# Editing an antibody Fv against a Pedomonas SCP2 domain

The binder, an antibody Fv, covered a largely helical, hydrophobic surface of an SCP2 sterol-binding domain-containing protein from Pedomonas. Both the structures and the effects on binding described here were computed rather than measured.

Target: MTLAELTEKLRGKAREDLGLRKTIKLDFGNEGIIRFDGTTTPNTVSNDDGPADCTIKVKLADFLDIMTGRKSAQAAFLFGKVRVEGDMGVAMQLSRLVG

Starting design: VH: EVKLEESGGGLVQPGGSMKLSCAASGFDLSYLDMDWVRQSPEKGLEWVAEIKEKMDNYATNYAESVKGRFTISRDDSRSVVYLQMNNLKPEDTGIYYCTGWLALYWGQGTTLTVSS VL: DIVLTQSPASLAVSLGQRATISCRASESTTISDGSALNWFQQKAGQPPKFLIYAVTRRASGVPARFSGSGSGTDFSLIIHPVEEDDTAVYFCQQYHNNVFTFGGGTKLEIK

Folding the sequences together gives this model.
């Protein structure tokens, strides 16, 4: 799954108004960025860089494994595959966006 | 703000039973693995039990010292985790902490004393 | 099961100096996904507080004077410069195959 395909999948989920009311940035490094804005109506998703309440740094491949259930998000954090900057409480709610 | 609050500890005689509760707020419990960890002067910090999130079918794991006597459970709709403790022994005495996100978050603890 | 052995059991350090706390694992904690060797701080009358994860990563709000290092079986927590507020017991902890184990703790005092 490419960044563009993942972005469109998440944009579809965002139309459901997930109740997050926060901004999340998925930072895949050289593979790009997905930014979710839960503060807007409707919620929006973009590939633009910018500030967010929570930034999650992870490789795209690892994120896709987490999203499909092949890896535990919690274990990936503990083993250092996922880095969280900002509001950890928001990071713990990420599954509302991906699930 | 993430918050975990344990309750249900107290004094109990050997062979007795006790049920601990952990109320969670500030996050959605259904997306987290949850654990109980206990602490005593003699043994220090000791992991007790784990219950996985819904995606992992609420699978449970137990320390060998408590297998068959303790049962961890959860009610995600009420944001509560439980620990049912049966056939209690003096060595189960300690402070019991509820932890989330693989021990990133800890409650204040509830004290269990097993003594005659 | 991985046994964690901490040393020293207690340590007294002058204000502003360096404290070094060691944690040795009975087996390598490194797997293909890295190593889940963590450090916790516990002050008197309080629950443990998450300090360092994944060997070197500071948890949110943890001052830069706390750092972690190590690999394989040998790990260290370094506090430099030591401040009065650092009086606590420090625990290492690892997670492997759905099992947590903890070190025995190291008591740090400011002399």
């Amino acid at each position: 799954m490419t960044l563009a395909e993942l972005t469109e999948k998440l944009r579809g989920k965002a139309r459901e108004d997930l109740g997050l009311r926060k901004t999340i940035k998925l930072d895949f490094g050289n593979e790009g960025i997905i930014r979710f804005d839960g503060t807007t109506t409707p919620n929006t998703v973009s590939n633009d860089d910018g500030p967010a309440d929570c930034t999650i740094k992870v490789k795209l491949a690892d994120f896709l494994d987490i999203m499909t259930g092949r890896k535990s998000a919690q274990a990936a954090f503990l083993f250092g595959k996922v880095r969280v900057e900002g509001d950890m409480g928001v990071a713990m709610q990420l599954s509302r966006l991906v699930g | 703000e993430v918050k975990l609050e344990e309750s249900g500890g107290g004094l109990v005689q050997p062979g007795g039973s006790m049920k601990l509760s952990c109320a969670a707020s500030g996050f959605d419990l259904s997306y987290l693995d949850m654990d109980w960890v206990r602490q005593s002067p003699e043994k220090g910090l000791e992991w007790v039990a784990e219950i996985k999130e819904k995606m992992d079918n609420y699978a449970t794991n137990y320390a060998e010292s408590v297998k068959g006597r303790f049962t961890i459970s959860r009610d995600d709709s009420r944001s509560v985790v439980y620990l049912q403790m049966n056939n209690l022994k003096p060595e189960d005495t300690g402070i019991y902490y509820c932890t989330g996100w693989l021990a990133l978050y800890w409650g204040q603890g509830t004290t269990l004393t097993v003594s005659s | 099961d991985i046994v964690l052995t901490q040393s020293p059991a207690s340590l007294a350090v002058s204000l502003g100096q360096r404290a070094t706390i060691s944690c040795r694992a009975s087996e390598s904690t490194t797997i293909s996904d890295g190593s889940a060797l963590n450090w916790f701080q516990q002050k008197a009358g309080q629950p443990p507080k998450f300090l360092i994860y994944a060997v070197t990563r500071r948890a949110s709000g943890v001052p830069a004077r706390f750092s972690g290092s190590g690999s394989g079986t040998d790990f260290s927590l370094i506090i430099h410069p030591v401040e009065e507020d650092d009086t606590a017991v420090y625990f290492c902890q690892q997670y492997h195959n759905n099992v947590f184990t903890f070190g025995g703790g190291t008591k740090l005092e400011i002399k």

Residues are numbered sequentially along each chain, not by an antibody scheme. At the start, the heavy chain covered target Gln74, Met88 and Met92, the light chain covered Phe79, and both met Phe77 and Leu78. Each mutant was built on the running best and compared with it.

## 1. Light-chain position 34

Light-chain p.Gly34Ser left predicted binding essentially unchanged and was not kept. The CDR-L1 glycine had only grazed target Phe79 and Lys81, whereas serine rested against Phe79 and hydrogen-bonded to Lys81. Light-chain Asp33 also formed a salt bridge with that lysine, but these additions brought no evident benefit.

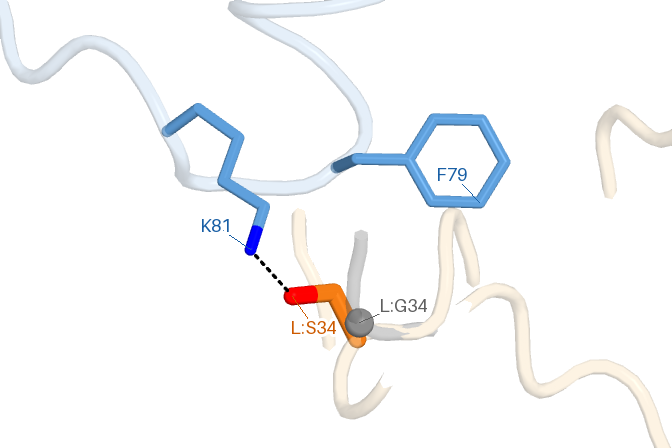
Light-chain p.Gly34Ser beside target Phe79 and Lys81, with the old side chain gray, the new one orange and target residues blue. Here and below, any dashes link polar atoms that lie close in one sampled model; only those that persist from model to model count as bonds in the text.

## 2. Light-chain position 31

Light-chain p.Ile31Val was predicted to be harmless but no better. Valine, one carbon smaller, preserved this CDR-L1 contact with target Phe79. Isoleucine stayed.

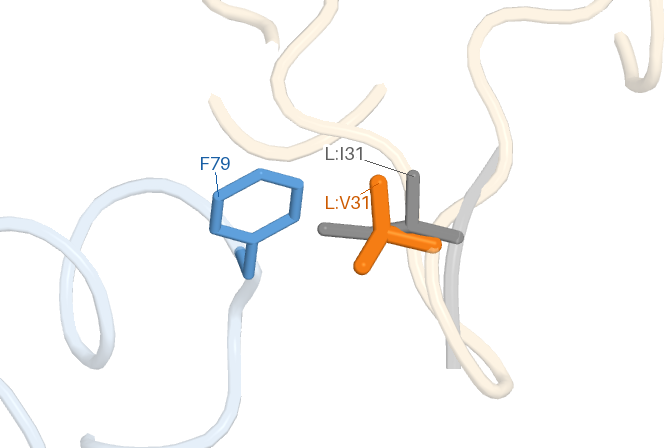
Light-chain p.Ile31Val beside target Phe79.

## 3. Heavy-chain position 55

Heavy-chain p.Met55Arg produced a predicted gain and became the running best. In CDR-H2, methionine had scarcely reached target Gly69; arginine hydrogen-bonded to the backbone of target Ile66. A long hydrogen-bond donor suits an exposed backbone carbonyl, which may explain the gain. Heavy-chain Tyr31 also met target Gly99, and the salt bridge between light-chain Asp33 and target Lys81 appeared here too.

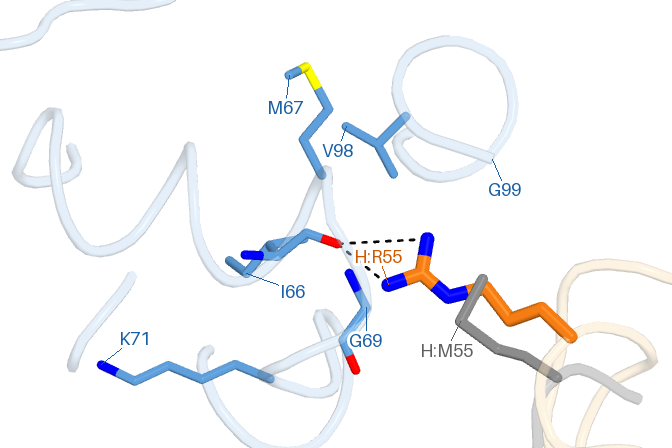
Heavy-chain p.Met55Arg near target Ile66, Gly69 and Lys71.

## 4. Heavy-chain positions 32 and 104

With heavy-chain p.Leu32Met + p.Leu104Arg, predicted binding was about the same, and neither edit was retained. Methionine in CDR-H1 lay against target Met92, as leucine had. In CDR-H3, the charged arginine gave up leucine's hydrophobic contact with target Met88 and found no stable partner. Heavy-chain Tyr31 and Trp101 also lost touch with target Gly99 and Phe77, respectively. Why these losses were tolerated was unclear.

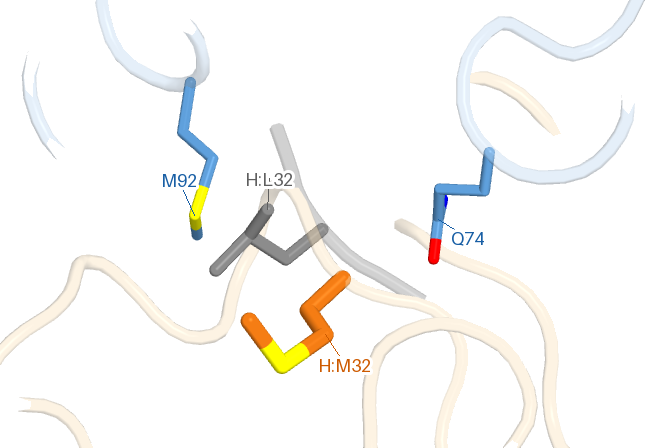
Heavy-chain p.Leu32Met near target Gln74 and Met92.

## 5. Heavy-chain position 32 and light-chain position 54

Heavy-chain p.Leu32Gln + light-chain p.Ala54Trp reduced predicted binding and was discarded. Glutamine kept the contact with target Met92 and added a hydrogen bond to its backbone. In CDR-L2, tryptophan pressed against target Leu78, Phe79 and Gly80, which alanine had only brushed.

Heavy-chain Asp33 lost its backbone hydrogen bond and packing with target Gln74, while heavy-chain Tyr31 gained a backbone hydrogen bond to that residue. Light-chain Tyr53 bonded to the target Val84 backbone. The bulky indole may have shifted the binder, or glutamine may have suited a hydrophobic site poorly; the two effects could not be separated.

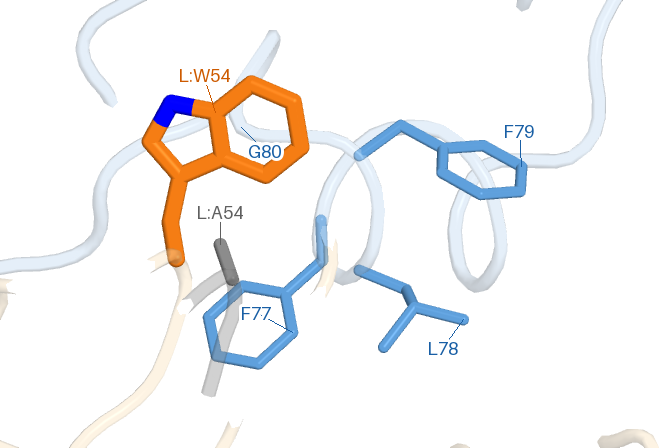
Light-chain p.Ala54Trp beside target Phe77, Leu78, Phe79 and Gly80.

## 6. Heavy-chain position 33

Predicted binding was improved by heavy-chain p.Asp33Trp, which joined Arg55 in the running best. This CDR-H1 position kept its backbone hydrogen bond and packing with target Gln74, and the indole extended to Ala75. A broad ring probably covered this uncharged helical patch better than a short carboxylate.

Heavy-chain Leu102 gained contact with target Phe77, light-chain Phe100 met target Leu78, and light-chain Tyr53 hydrogen-bonded to the target Val84 backbone. Heavy-chain Tyr31 lost target Gly99.

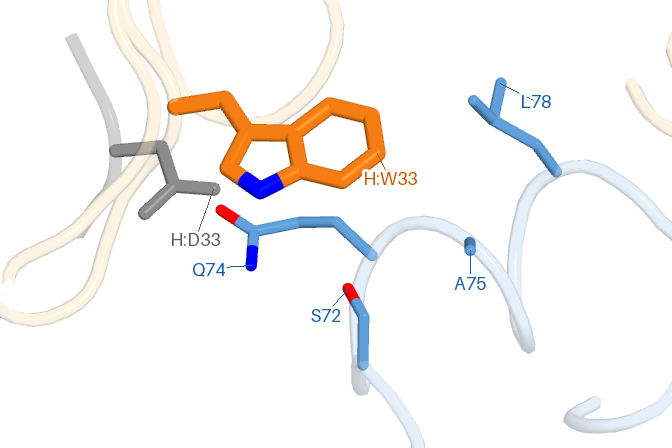
Heavy-chain p.Asp33Trp near target Ser72, Gln74, Ala75 and Leu78.

## 7. Heavy-chain position 102

Heavy-chain p.Leu102Met gave neither a predicted gain nor a loss and was not adopted. The CDR-H3 leucine had touched target Gln74, Phe77 and Leu78. The flexible methionine kept Gln74 and Leu78, suggesting that contact with Phe77 from here was dispensable.

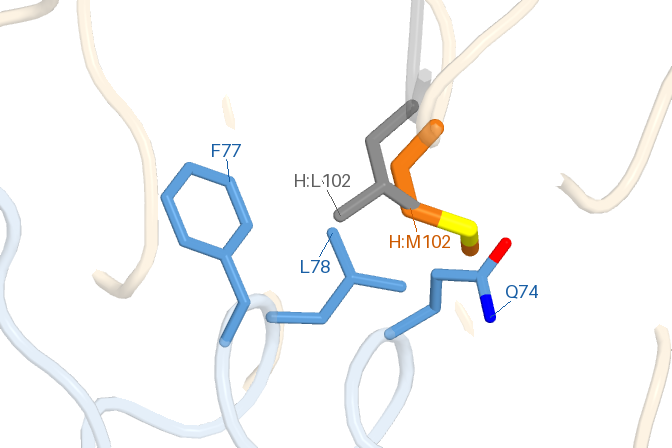
Heavy-chain p.Leu102Met beside target Gln74, Phe77 and Leu78.

## 8. Heavy-chain position 102 and light-chain position 57

Heavy-chain p.Leu102Ala + light-chain p.Arg57Ile was predicted to be helpful, and both edits entered the running best. Alanine gave up target Gln74 and Phe77 but retained Leu78. In CDR-L2, arginine had hydrogen-bonded to the target Gly80 backbone while lying close to the similarly charged target Arg83. Isoleucine still packed against both residues, without the hydrogen bond or the charge.

Heavy-chain Trp101 reached target Ala73, and heavy-chain Tyr105 hydrogen-bonded to the target Gly89 backbone. Light-chain Asp33 met target Phe79 but lost its salt bridge with Lys81. Relief of repulsion and a closer fit around the small alanine were both plausible causes, since neither edit was tested alone.

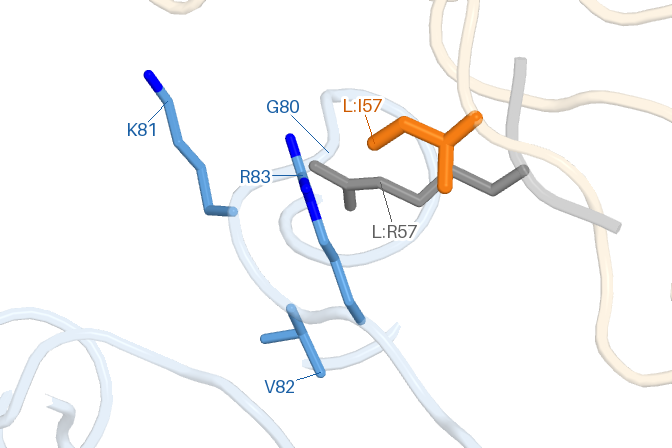
Light-chain p.Arg57Ile near target Gly80, Lys81, Val82 and Arg83.

## 9. Light-chain position 31

Light-chain p.Ile31Gln had little effect on predicted binding, so isoleucine again stayed. Glutamine still lay against target Phe79, although light-chain Asp33 lost a backbone hydrogen bond with target Lys81. Together with the valine mutant, this suggested a position permissive of both size and polarity.

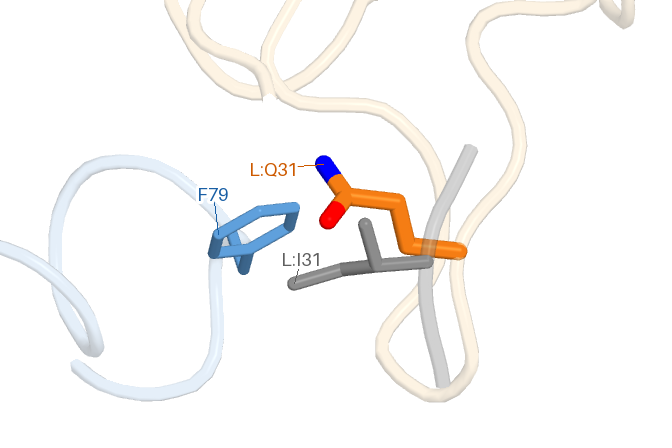
Light-chain p.Ile31Gln beside target Phe79.

## 10. Light-chain position 38

Predicted binding held level with light-chain p.Asn38Arg, which was set aside. The longer CDR-L1 side chain packed against target Leu78, which asparagine had hardly touched. Light-chain Ser60 gained contact with target Glu85 and Gly86, while light-chain Ile57 lost target Gly80. These changes may have offset one another.

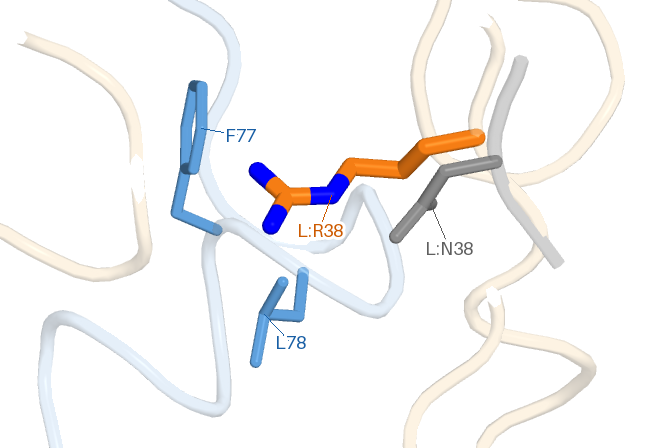
Light-chain p.Asn38Arg near target Phe77 and Leu78.

## 11. Light-chain position 35

Light-chain p.Ser35Asn was predicted to be neutral and was not kept. Both small polar residues only skimmed target Leu78 and Phe79 from CDR-L1, leaving the interface much as it was.

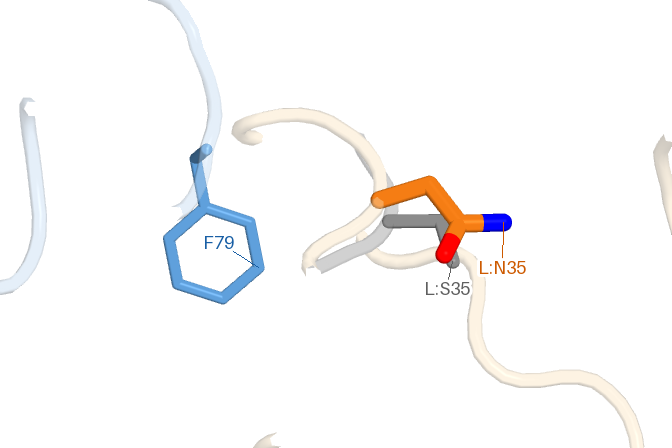
Light-chain p.Ser35Asn near target Phe79.

## 12. Light-chain position 95

Light-chain p.Tyr95Phe also left predicted binding about the same, and tyrosine remained. Either ring in CDR-L3 packed against target Leu78 and Phe79, suggesting that the hydroxyl contributed little at this hydrophobic patch.

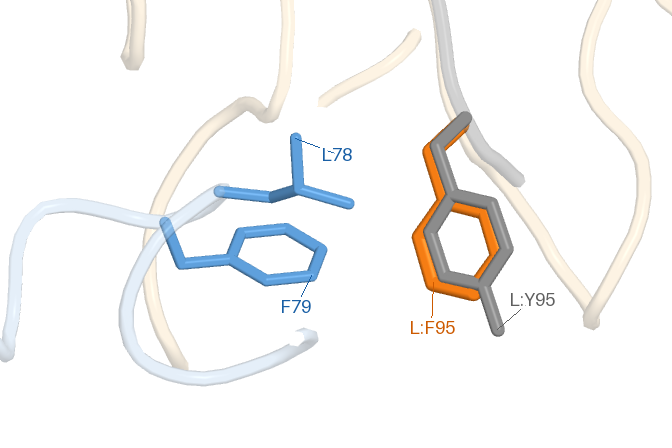
Light-chain p.Tyr95Phe beside target Leu78 and Phe79.

## 13. Heavy-chain position 105 and light-chain position 95

Heavy-chain p.Tyr105Met + light-chain p.Tyr95Ile caused a predicted loss and was rejected. Methionine in CDR-H3 kept the contact with target Met92 but lacked tyrosine's hydrogen bond to the Gly89 backbone. Isoleucine retained target Leu78 but no longer reached Phe79, and light-chain Phe100 lost target Leu78. The missing hydrogen bond, the thinner hydrophobic cover or both could have been responsible.

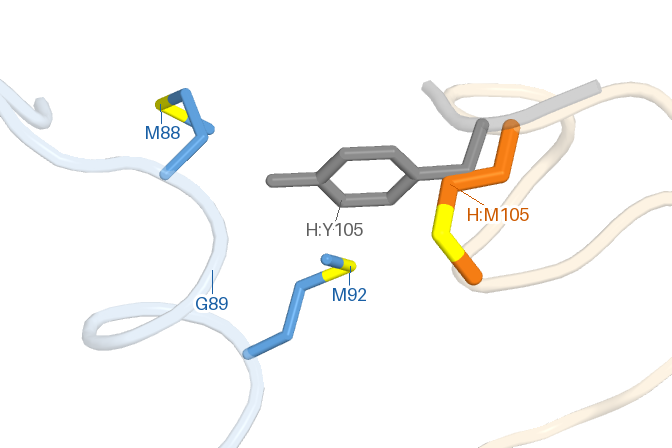
Heavy-chain p.Tyr105Met near target Met88, Gly89 and Met92.

## 14. Heavy-chain position 26

Heavy-chain p.Gly26Thr made no appreciable difference to predicted binding and was not carried forward. Neither residue at this CDR-H1 position held a persistent contact with the target.

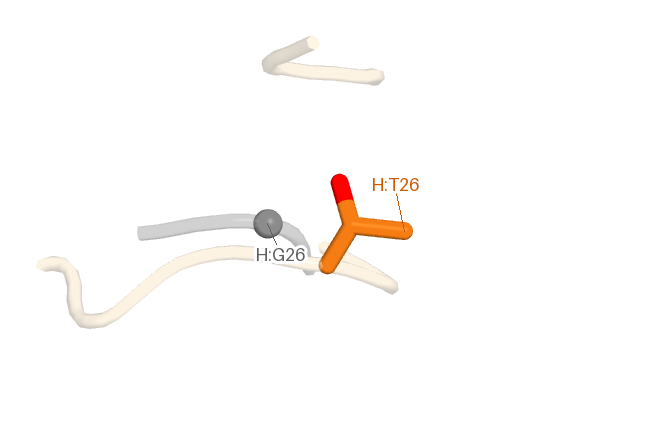
Heavy-chain p.Gly26Thr, with no target residue close enough to be drawn.

## 15. Heavy-chain position 101

Heavy-chain p.Trp101Phe was predicted to be harmless, without displacing the running best. The smaller CDR-H3 ring lost target Ala73 but kept Gln74, Phe77 and Met92, and heavy-chain Tyr105 gained a hydrogen bond to the target Met88 backbone. Either aromatic residue appeared adequate here.

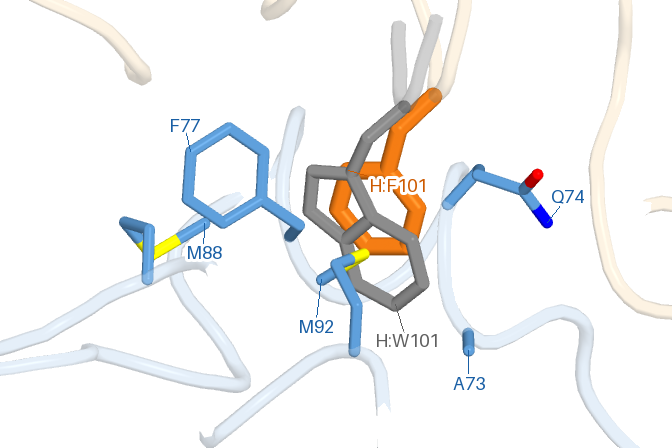
Heavy-chain p.Trp101Phe among target Ala73, Gln74, Phe77, Met88 and Met92.

## Overall best design

Mutant 8 was the overall best, carrying heavy-chain p.Asp33Trp + p.Met55Arg + p.Leu102Ala and light-chain p.Arg57Ile. Its predicted binding was greatly improved over the start, although confidence in the modelled interface was moderate.

Final design: VH: EVKLEESGGGLVQPGGSMKLSCAASGFDLSYLWMDWVRQSPEKGLEWVAEIKEKRDNYATNYAESVKGRFTISRDDSRSVVYLQMNNLKPEDTGIYYCTGWAALYWGQGTTLTVSS VL: DIVLTQSPASLAVSLGQRATISCRASESTTISDGSALNWFQQKAGQPPKFLIYAVTIRASGVPARFSGSGSGTDFSLIIHPVEEDDTAVYFCQQYHNNVFTFGGGTKLEIK

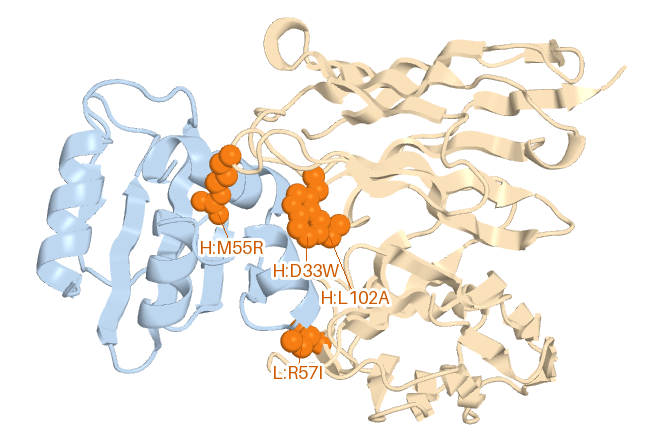
The whole final complex, with the target pale blue, the binder pale orange and side chains that differ from the start as orange spheres.

## What the predictions favored

The predictions favored hydrophobic cover of target Phe77, Leu78, Phe79 and Met92. Tryptophan or phenylalanine served at heavy-chain 101, and tyrosine or phenylalanine at light-chain 95. Light-chain Phe50, Tyr53 and Phe100 and heavy-chain Val2, Phe27 and Leu32 completed this cover.

The clearest individual preferences were tryptophan at heavy-chain 33, over target Gln74 and Ala75, and arginine at heavy-chain 55, which finally hydrogen-bonded to the backbones of target Ile66 and Lys71. Small heavy-chain Ala102 and uncharged light-chain Ile57 were favored as a pair.

The combinations to avoid were polar heavy-chain Gln32 with bulky light-chain Trp54, and nonaromatic replacements of heavy-chain Tyr105 and light-chain Tyr95 together. Positive charge beside target Arg83 was a possible liability. The CDR-L1 edits offered no predicted gain, even when they added contacts.